A tryptophan set in a helix was the most distinctive residue of this site on barstar, the barnase inhibitor, here from Actinomadura. The binder was a nanobody, numbered sequentially instead of by an antibody scheme. All structures were modelled, and every verdict on binding was a prediction from the computed interface, with nothing measured.

Target sequence: MTSLPPWLTLTSDPVRAAVDGHACRTRAALFHEAARALGFPDYFGHNWDAFLDCLRDLDRPVLTVARADELLAEEDPRDLAILLEILAERDVPTTLATASERMPGLRTRLAAALPSPER

Starting nanobody: EVQLVESGGGLVQPGGSLRLSCAASDYTIIFGRMGWYRQAPGKGREFVAAIRIAGRTKYADSVKGRFTISRDNSKNTVYLQMNSLRAEDTAVYYCAARDVVNKDDYYWGQGTQVTVSS

The predicted pose of the binder on its target:
């Protein structure tokens, strides 16, 4: 990955985050926190298909994640890849924030999870 | 172990239609992209159509307007509706799927023959 896609921003600067990666280390926790932060309806089914449907229905959603190196860190790497694929396909502006010393770990996880343009 | 199984190929007259299906053997695997490639005798494998997890599609120019790709994520299945078939569409059609994890390239099916006889 030679550059970040245009929808994705990484920063070590302080942010006002909608979601805390520390509270979203698992898939179930992410669905709970995203539903609260993005205002998903009561019928949200807490699975990837439902997440996609709810996200599709939002008017210009954005996502900012603090401590993003912890996001889905307890899950198989496939879950982060699924999340990123959905965000990319829907062009959801996304900011992933973490401390400077944790940024290399975050970048490593993103390199593994984001599709390569040369592929 | 993931296996992709194609079905729906066969012999059809020009102008006819066929619907290809491709199902993944491991129901729990989620693919970021699923699609179809084809290989005619003496030619290389070429892209036909792909569909992403949220439904965004891409088609080769030679099939736009005639072929429609769709997917059912709950069944890990991708479909190719082929209309207005031409002799040039004769090929072995291969299902392909890319795992969402960056380290895996494509999984490939064994292929299904489509023959459009003049």
């Amino acid at each position: 990955m030679t550059s970040l896609p245009p929808w994705l921003t990484l920063t070590s600067d302080p942010v006002r985050a909608a979601v805390d990666g520390h509270a979203c280390r698992t898939r179930a926790a992410l669905f709970h926190e995203a539903a609260r932060a993005l205002g998903f309806p009561d019928y949200f089914g807490h699975n990837w298909d439902a997440f996609l449907d709810c996200l599709r229905d939002l008017d210009r959603p954005v996502l900012t994640v603090a401590r993003a190196d912890e996001l889905l860190a307890e899950e198989d790497p496939r879950d982060l890849a699924i999340l990123l694929e959905i965000l990319a396909e829907r062009d959801v502006p996304t900011t992933l924030a973490t401390a400077s010393e944790r940024m290399p770990g975050l970048r490593t996880r993103l390199a593994a999870a984001l599709p390569s343009p040369e592929r | 172990e993931v296996q992709l199984v194609e079905s729906g190929g066969g012999l059809v007259q020009p102008g006819g239609s066929l619907r290809l299906s491709c199902a993944a053997s491991d129901y729990t695997i989620i693919f970021g992209r699923m699609g179809w490639y084809r290989q005619a005798p003496g030619k290389g494998r070429e892209f036909v159509a792909a569909i992403r997890i949220a439904g965004r599609t891409k088609y080769a120019d030679s099939v736009k307007g005639r072929f429609t790709i769709s997917r059912d994520n709950s069944k890990n299945t991708v479909y190719l509706q082929m209309n207005s078939l031409r002799a040039e569409d004769t090929a072995v059609y291969y299902c392909a799927a890319r795992d969402v994890v960056n380290k895996d390239d494509y999984y490939w099916g064994q292929g299904t023959q489509v023959t459009v006889s003049s």

## Trial 1: positions 29, 30, 32 and 53

The nanobody received glutamine in place of Ile29, proline in place of Ile30 and serine in place of Gly32 in CDR1, plus tyrosine in place of Ile53 in CDR2. The starting design had no reliable pose from which to read contacts.

The variant ranked better and became the best design so far. Gln29 and Pro30 lay against target Arg78, Pro30 also met Ile82, and Ser32 grazed Glu85. Tyr53 covered target Ile82 and Ile86, a plausible hydrophobic seat for a ring, though no single swap could be credited.

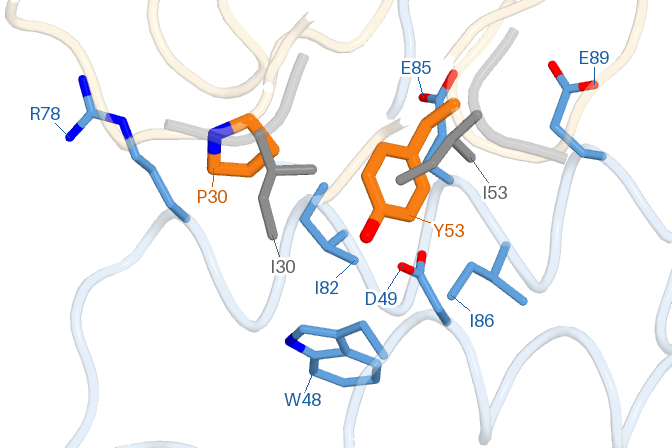
Tyrosine in place of Ile53 and proline in place of Ile30 near target Arg78, Ile82 and Ile86, with old side chains gray, new ones orange and target residues blue. Only one of the repeated predictions is pictured each time, with dashes for its possible hydrogen bonds; the description keeps to bonds found in a majority of the models.

## Trial 2: position 58

Asparagine went in place of Lys58, a CDR2 residue with no consistent target contact. The design ranked lower and could not be placed reliably. The contacts did not explain why.

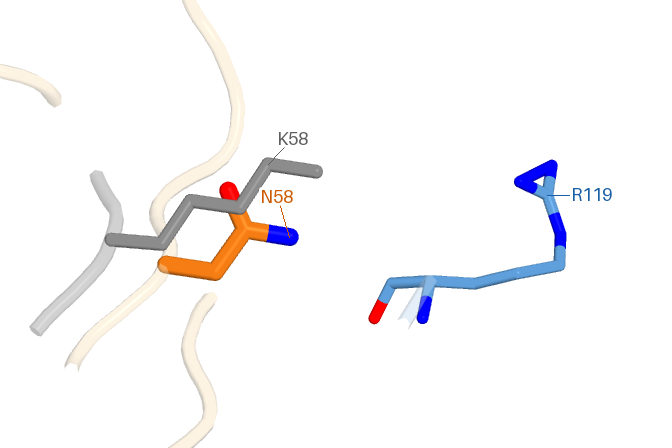
Asparagine in place of Lys58, near target Arg119.

## Trial 3: position 100

Alanine in place of Val100 trimmed a CDR3 side chain that rested on target Arg78 and Ala81. Predicted affinity was lower, and the pose became uncertain. In this arrangement, valine's extra methyl groups probably supplied useful packing.

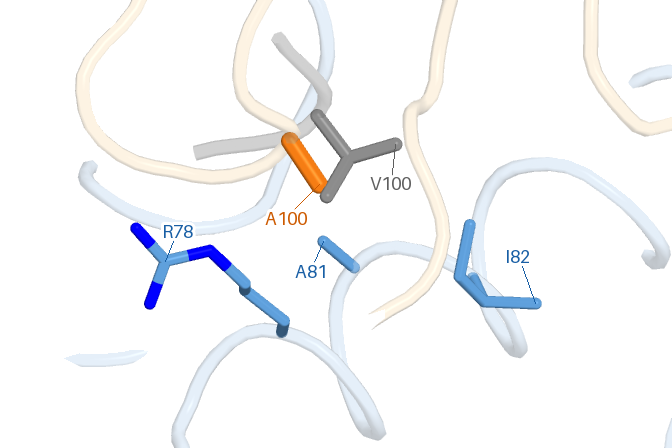
Alanine in place of Val100, beside target Arg78, Ala81 and Ile82.

## Trial 4: positions 29, 53 and 103

This trial put isoleucine in place of Gln29, phenylalanine in place of Tyr53 and proline in place of Lys103. Gln29 had touched target Arg78, Tyr53 had covered Ile82 and Ile86, and Lys103 in CDR3 had hydrogen-bonded to the target backbone at Ala111 and Leu114.

The design ranked about the same and was not kept. Ile29 met target Asp76 and Arg78, with a backbone hydrogen bond to the latter. Phe53 kept both isoleucines and added target Trp48 and Asp49, while Pro103 only brushed Ala112. Elsewhere, binder Asn73 gained a hydrogen bond to Asp49, and binder Arg52 lost its salt bridge to Glu89. Gains and losses may have cancelled.

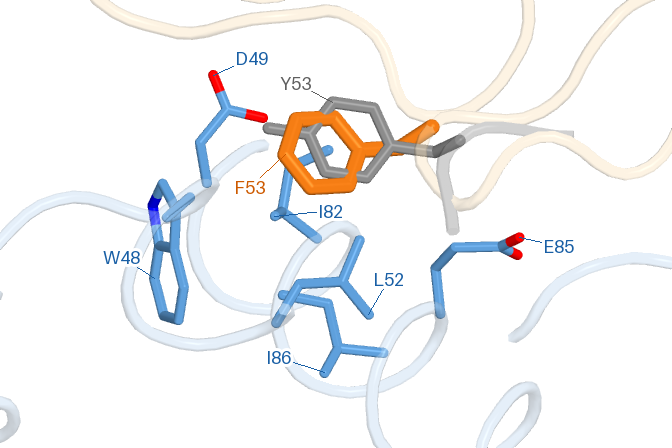
Phenylalanine in place of Tyr53, among target Trp48, Asp49, Ile82 and Ile86.

## Trial 5: position 103

Glutamate in place of Lys103 reversed the charge of the residue bonded to the backbone of target Ala111 and Leu114. The result was inferior by the score, with no dependable pose. Glutamate cannot donate hydrogen bonds to backbone carbonyls, which likely mattered in this geometry.

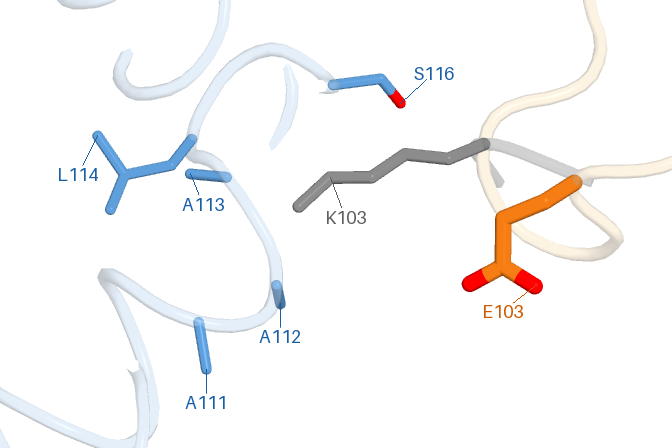
Glutamate in place of Lys103, laid onto the earlier pose near target Ala111 and Leu114.

## Trial 6: positions 27, 32, 33 and 54

The swaps were arginine in place of Tyr27, isoleucine in place of Ser32, tyrosine in place of Arg33 and glutamine in place of Ala54. Tyr27 had lacked a steady partner, Ser32 had grazed target Glu85, and Arg33 had sat near the like charge of target Arg119. Ala54 had rested on target Leu52 and Glu89.

This design ranked far worse and had no trustworthy pose. Crowding at binder position 32 or 54 was a possible cause, but the swaps could not be separated.

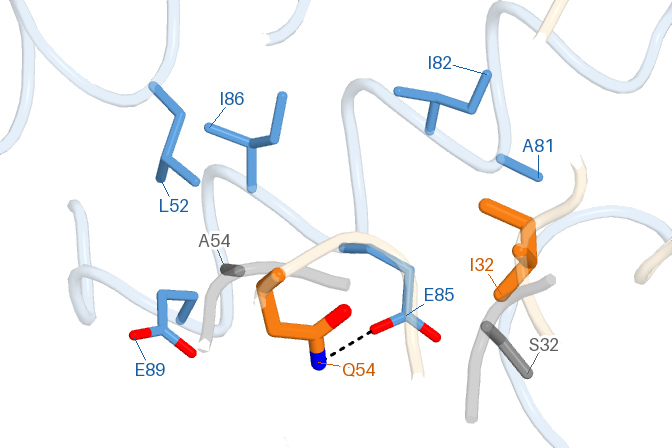
Glutamine in place of Ala54 and isoleucine in place of Ser32, near target Leu52, Glu85 and Glu89.

## Trial 7: positions 52, 100 and 101

Glycine went in place of Arg52, alanine in place of Val100 and glycine in place of Val101. Binder Arg52 had formed a salt bridge with target Glu89, and the valines had together covered target Pro77, Arg78 and Ala81.

Predicted affinity was far higher, making this the best design so far. The pose shifted: Ala100 sat against target Pro77 and Arg78, while both glycines made only glancing contact. Binder Ser32 settled onto Ala81 and Ile82, and Gln29 hydrogen-bonded to target Asp79. Binder Arg56 gave up bonds to Glu89 and Asp91, and binder Arg98 escaped the like charge of Arg119.

Removing bulk probably allowed a better seating on the helix. Alanine at 100 had ranked lower alone, so its effect apparently depended on the accompanying swaps or was outweighed by them.

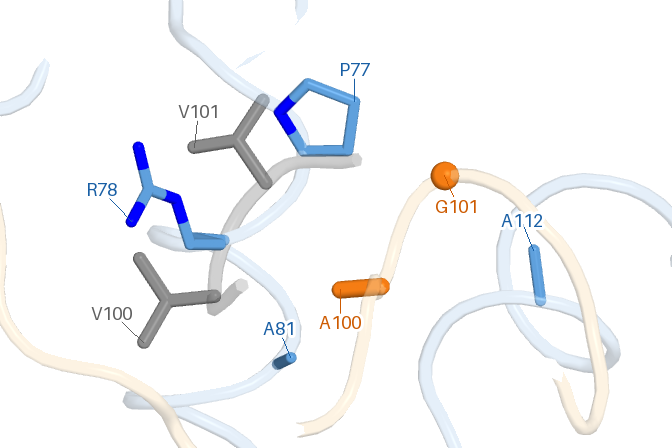
Alanine in place of Val100 and glycine in place of Val101 near target Pro77 and Arg78, with the old binder laid onto the new pose.

## Trial 8: positions 31, 32, 33 and 56

Next came methionine in place of Phe31, isoleucine in place of Ser32, asparagine in place of Arg33 and isoleucine in place of Arg56. Phe31 had leaned on target Arg78, and Ser32 on Ala81 and Ile82. Both binder arginines had formed salt bridges with target Glu85.

The variant was far inferior by the score, and its placement was unresolved. Stripping both positive partners from Glu85 was a likely cost, perhaps compounded by bulk at 32.

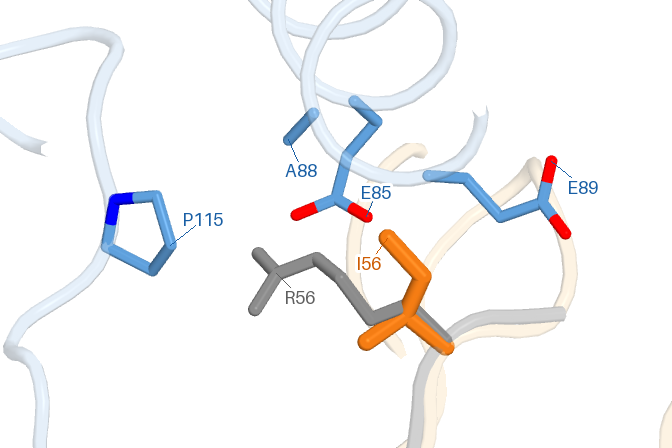
Isoleucine in place of binder Arg56, laid onto the earlier pose near target Glu85, Ala88 and Glu89.

## Trial 9: position 52

Tyrosine in place of Gly52 added a ring where CDR2 had only skimmed target Glu85. The design ranked far lower. Tyr52 lay against target Glu85 and Pro115, but binder Arg33 lost its contacts with both, including the salt bridge. The ring seemed to have displaced a more valuable partner, and a new salt bridge from binder Asp26 to target Arg78 did not compensate.

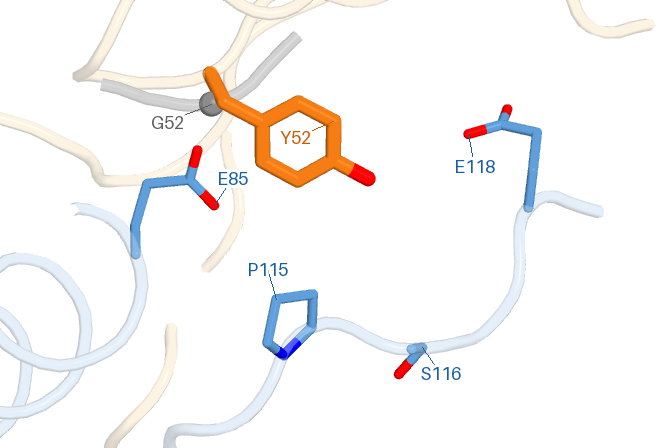
Tyrosine in place of Gly52, beside target Glu85 and Pro115.

## Trial 10: positions 30, 53 and 56

This variant carried arginine in place of Pro30, lysine in place of Tyr53 and methionine in place of Arg56. Pro30 had touched target Ile82, and binder Arg56 had paired with Glu85. Tyr53 had nestled among target Trp48, Ile82 and Ile86 while hydrogen-bonding to Asp49.

Predicted affinity was far lower, and no credible pose emerged. Putting charges on a hydrophobic patch while removing a salt bridge offered a reasonable explanation.

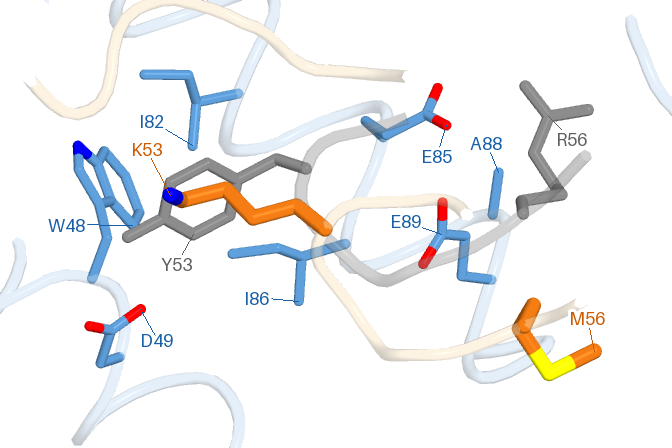
Lysine in place of Tyr53 and methionine in place of binder Arg56, near target Trp48, Glu85 and Ile86.

## Trial 11: position 32

Tyrosine was tried in place of Ser32, which sat against target Ala81 and Ile82. The design ranked far worse and lacked a reliable pose. There was probably no room for a ring so close to the helix, consistent with both variants carrying isoleucine here.

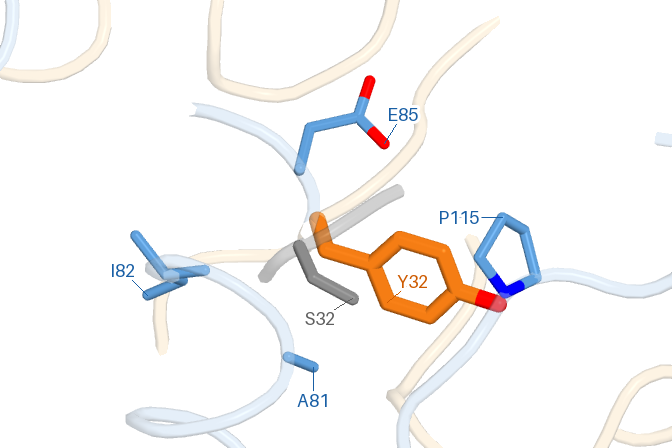
Tyrosine in place of Ser32, near target Ala81, Ile82 and Glu85.

## Trial 12: position 30

Valine in place of Pro30 changed another contact with target Ile82. It proved far inferior by the score, leaving the pose in doubt. Since valine is also nonpolar, proline's contribution may have been to constrain the CDR1 backbone.

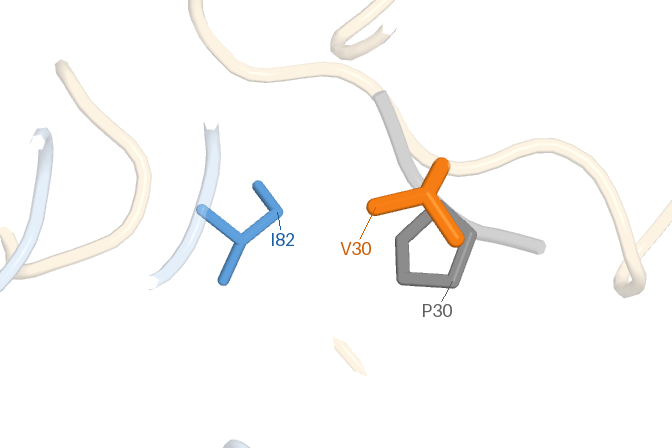
Valine in place of Pro30, beside target Ile82.

## Trial 13: position 54

Lysine went in place of Ala54, which touched target Leu52, Ile86 and Glu89 and made a backbone hydrogen bond to the target's Arg56. The variant ranked far lower, without a convincing pose. Despite the nearby glutamate, a long charged chain probably could not fit this partly hydrophobic niche.

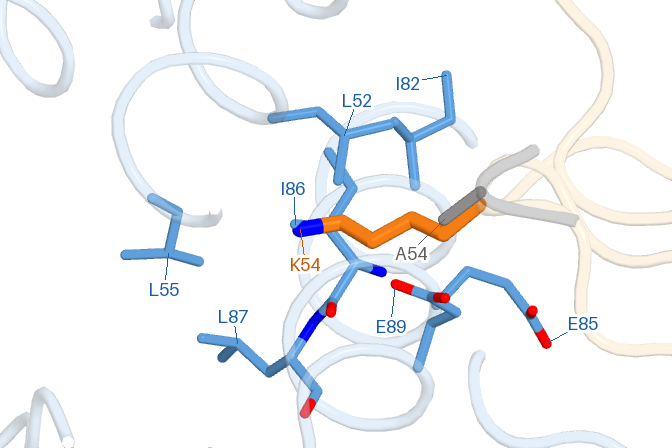
Lysine in place of Ala54, laid onto the earlier pose among target Leu52, Ile86 and Glu89.

## Trial 14: positions 31, 52, 101 and 106

The binder took isoleucine in place of Phe31, lysine in place of Gly52, methionine in place of Gly101 and aspartate in place of Tyr106. Phe31 had rested on target Arg78. The others had made faint target contacts: Gly52 with Glu85, Gly101 with Pro77 and Ala112, and Tyr106 with Arg119.

Predicted affinity was far lower, and the binder could not be positioned with confidence. Enlarging both glycines may have prevented close approach, though no swap was isolated.

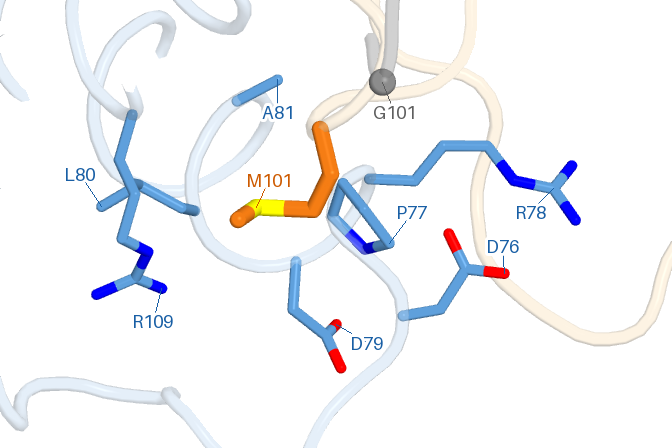
Methionine in place of Gly101, laid onto the earlier pose near target Pro77, Arg78 and Ala81.

## Trial 15: position 103

Glutamate in place of Lys103 came up again, with the lysine now only brushing target Ala111 and Ala112. The variant ranked higher and became the best design so far.

Glu103 rested against target Ala111, while binder Arg98 lost a hydrogen bond to the backbone of Ala113. Unlike in trial 5, the lysine had no hydrogen bonds to forfeit, which probably made it replaceable. The contacts did not clearly explain the gain itself.

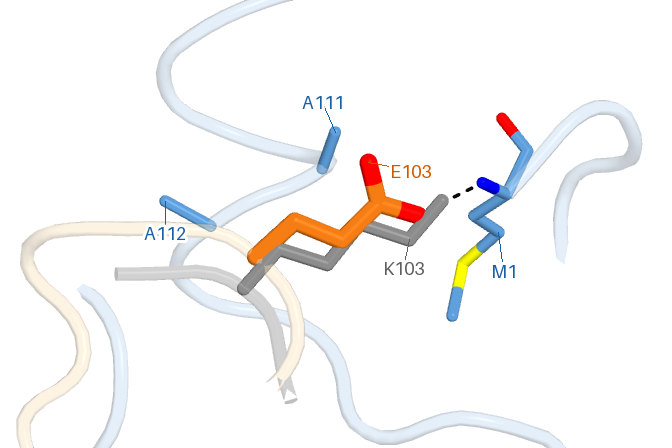
Glutamate in place of Lys103, near target Met1, Ala111 and Ala112.

## Trial 16: positions 27, 33, 53 and 99

This trial combined phenylalanine in place of Tyr27, histidine in place of Arg33, lysine in place of Tyr53 and glycine in place of Asp99. Tyr27 had no regular partner, and Asp99 had grazed target Arg78. Arg33 had engaged target Glu85, Pro115 and the Arg119 backbone, while Tyr53 had filled the patch beside Trp48.

The design ranked far worse, with no settled pose. Losing both the salt bridge and the aromatic packing was the likeliest reason.

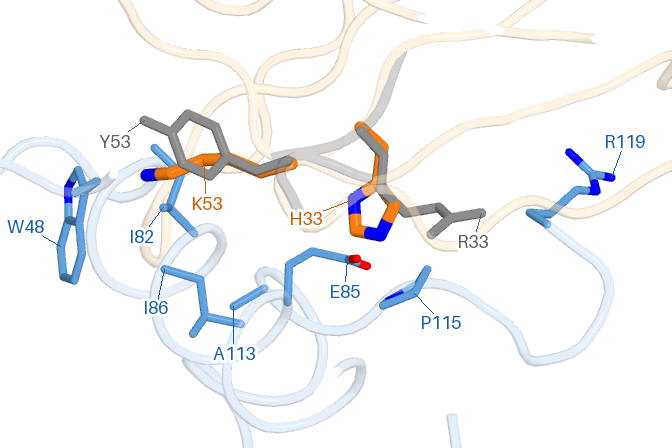
Lysine in place of Tyr53 and histidine in place of Arg33, laid onto the earlier pose near target Trp48, Glu85 and Pro115.

## The overall best design

The design from trial 15 was the overall best, far superior to the start by the score. It carried Gln29, Pro30, Ser32 and Tyr53 from trial 1, Gly52, Ala100 and Gly101 from trial 7, and Glu103.

Final nanobody: EVQLVESGGGLVQPGGSLRLSCAASDYTQPFSRMGWYRQAPGKGREFVAAIGYAGRTKYADSVKGRFTISRDNSKNTVYLQMNSLRAEDTAVYYCAARDAGNEDDYYWGQGTQVTVSS

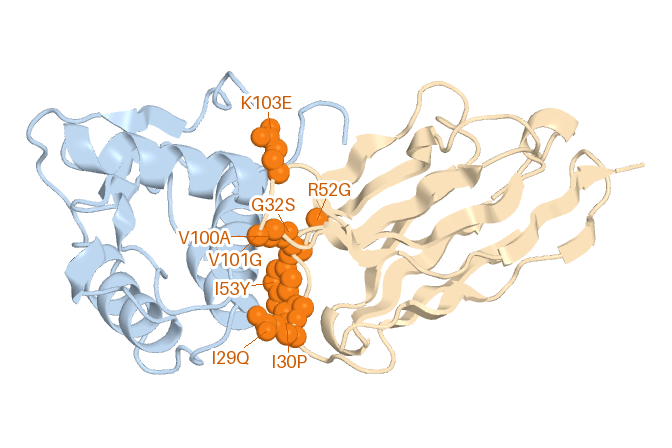
The final complex, with the target pale blue, the binder pale orange and side chains that differ from the start as orange spheres.

The predictions favored an aromatic ring at binder position 53 against target Trp48, Ile82 and Ile86, proline at 30 on Ile82, and arginines at 33 and 56 paired with target Glu85. Around that core, binder Gln29, Phe31 and Ala100 lined target Arg78, while binder Tyr37, Phe47 and Lys58 met the target's terminal Arg119.

They also favored small residues at binder positions 32, 52 and 54, with small ones at 100 and 101 supported only as part of a combination. Glutamate at 103 helped only after the pose had shifted. The changes to avoid, by these predictions, were added bulk against the helix, charges on the hydrophobic patch and anything that pulled the arginines away from Glu85.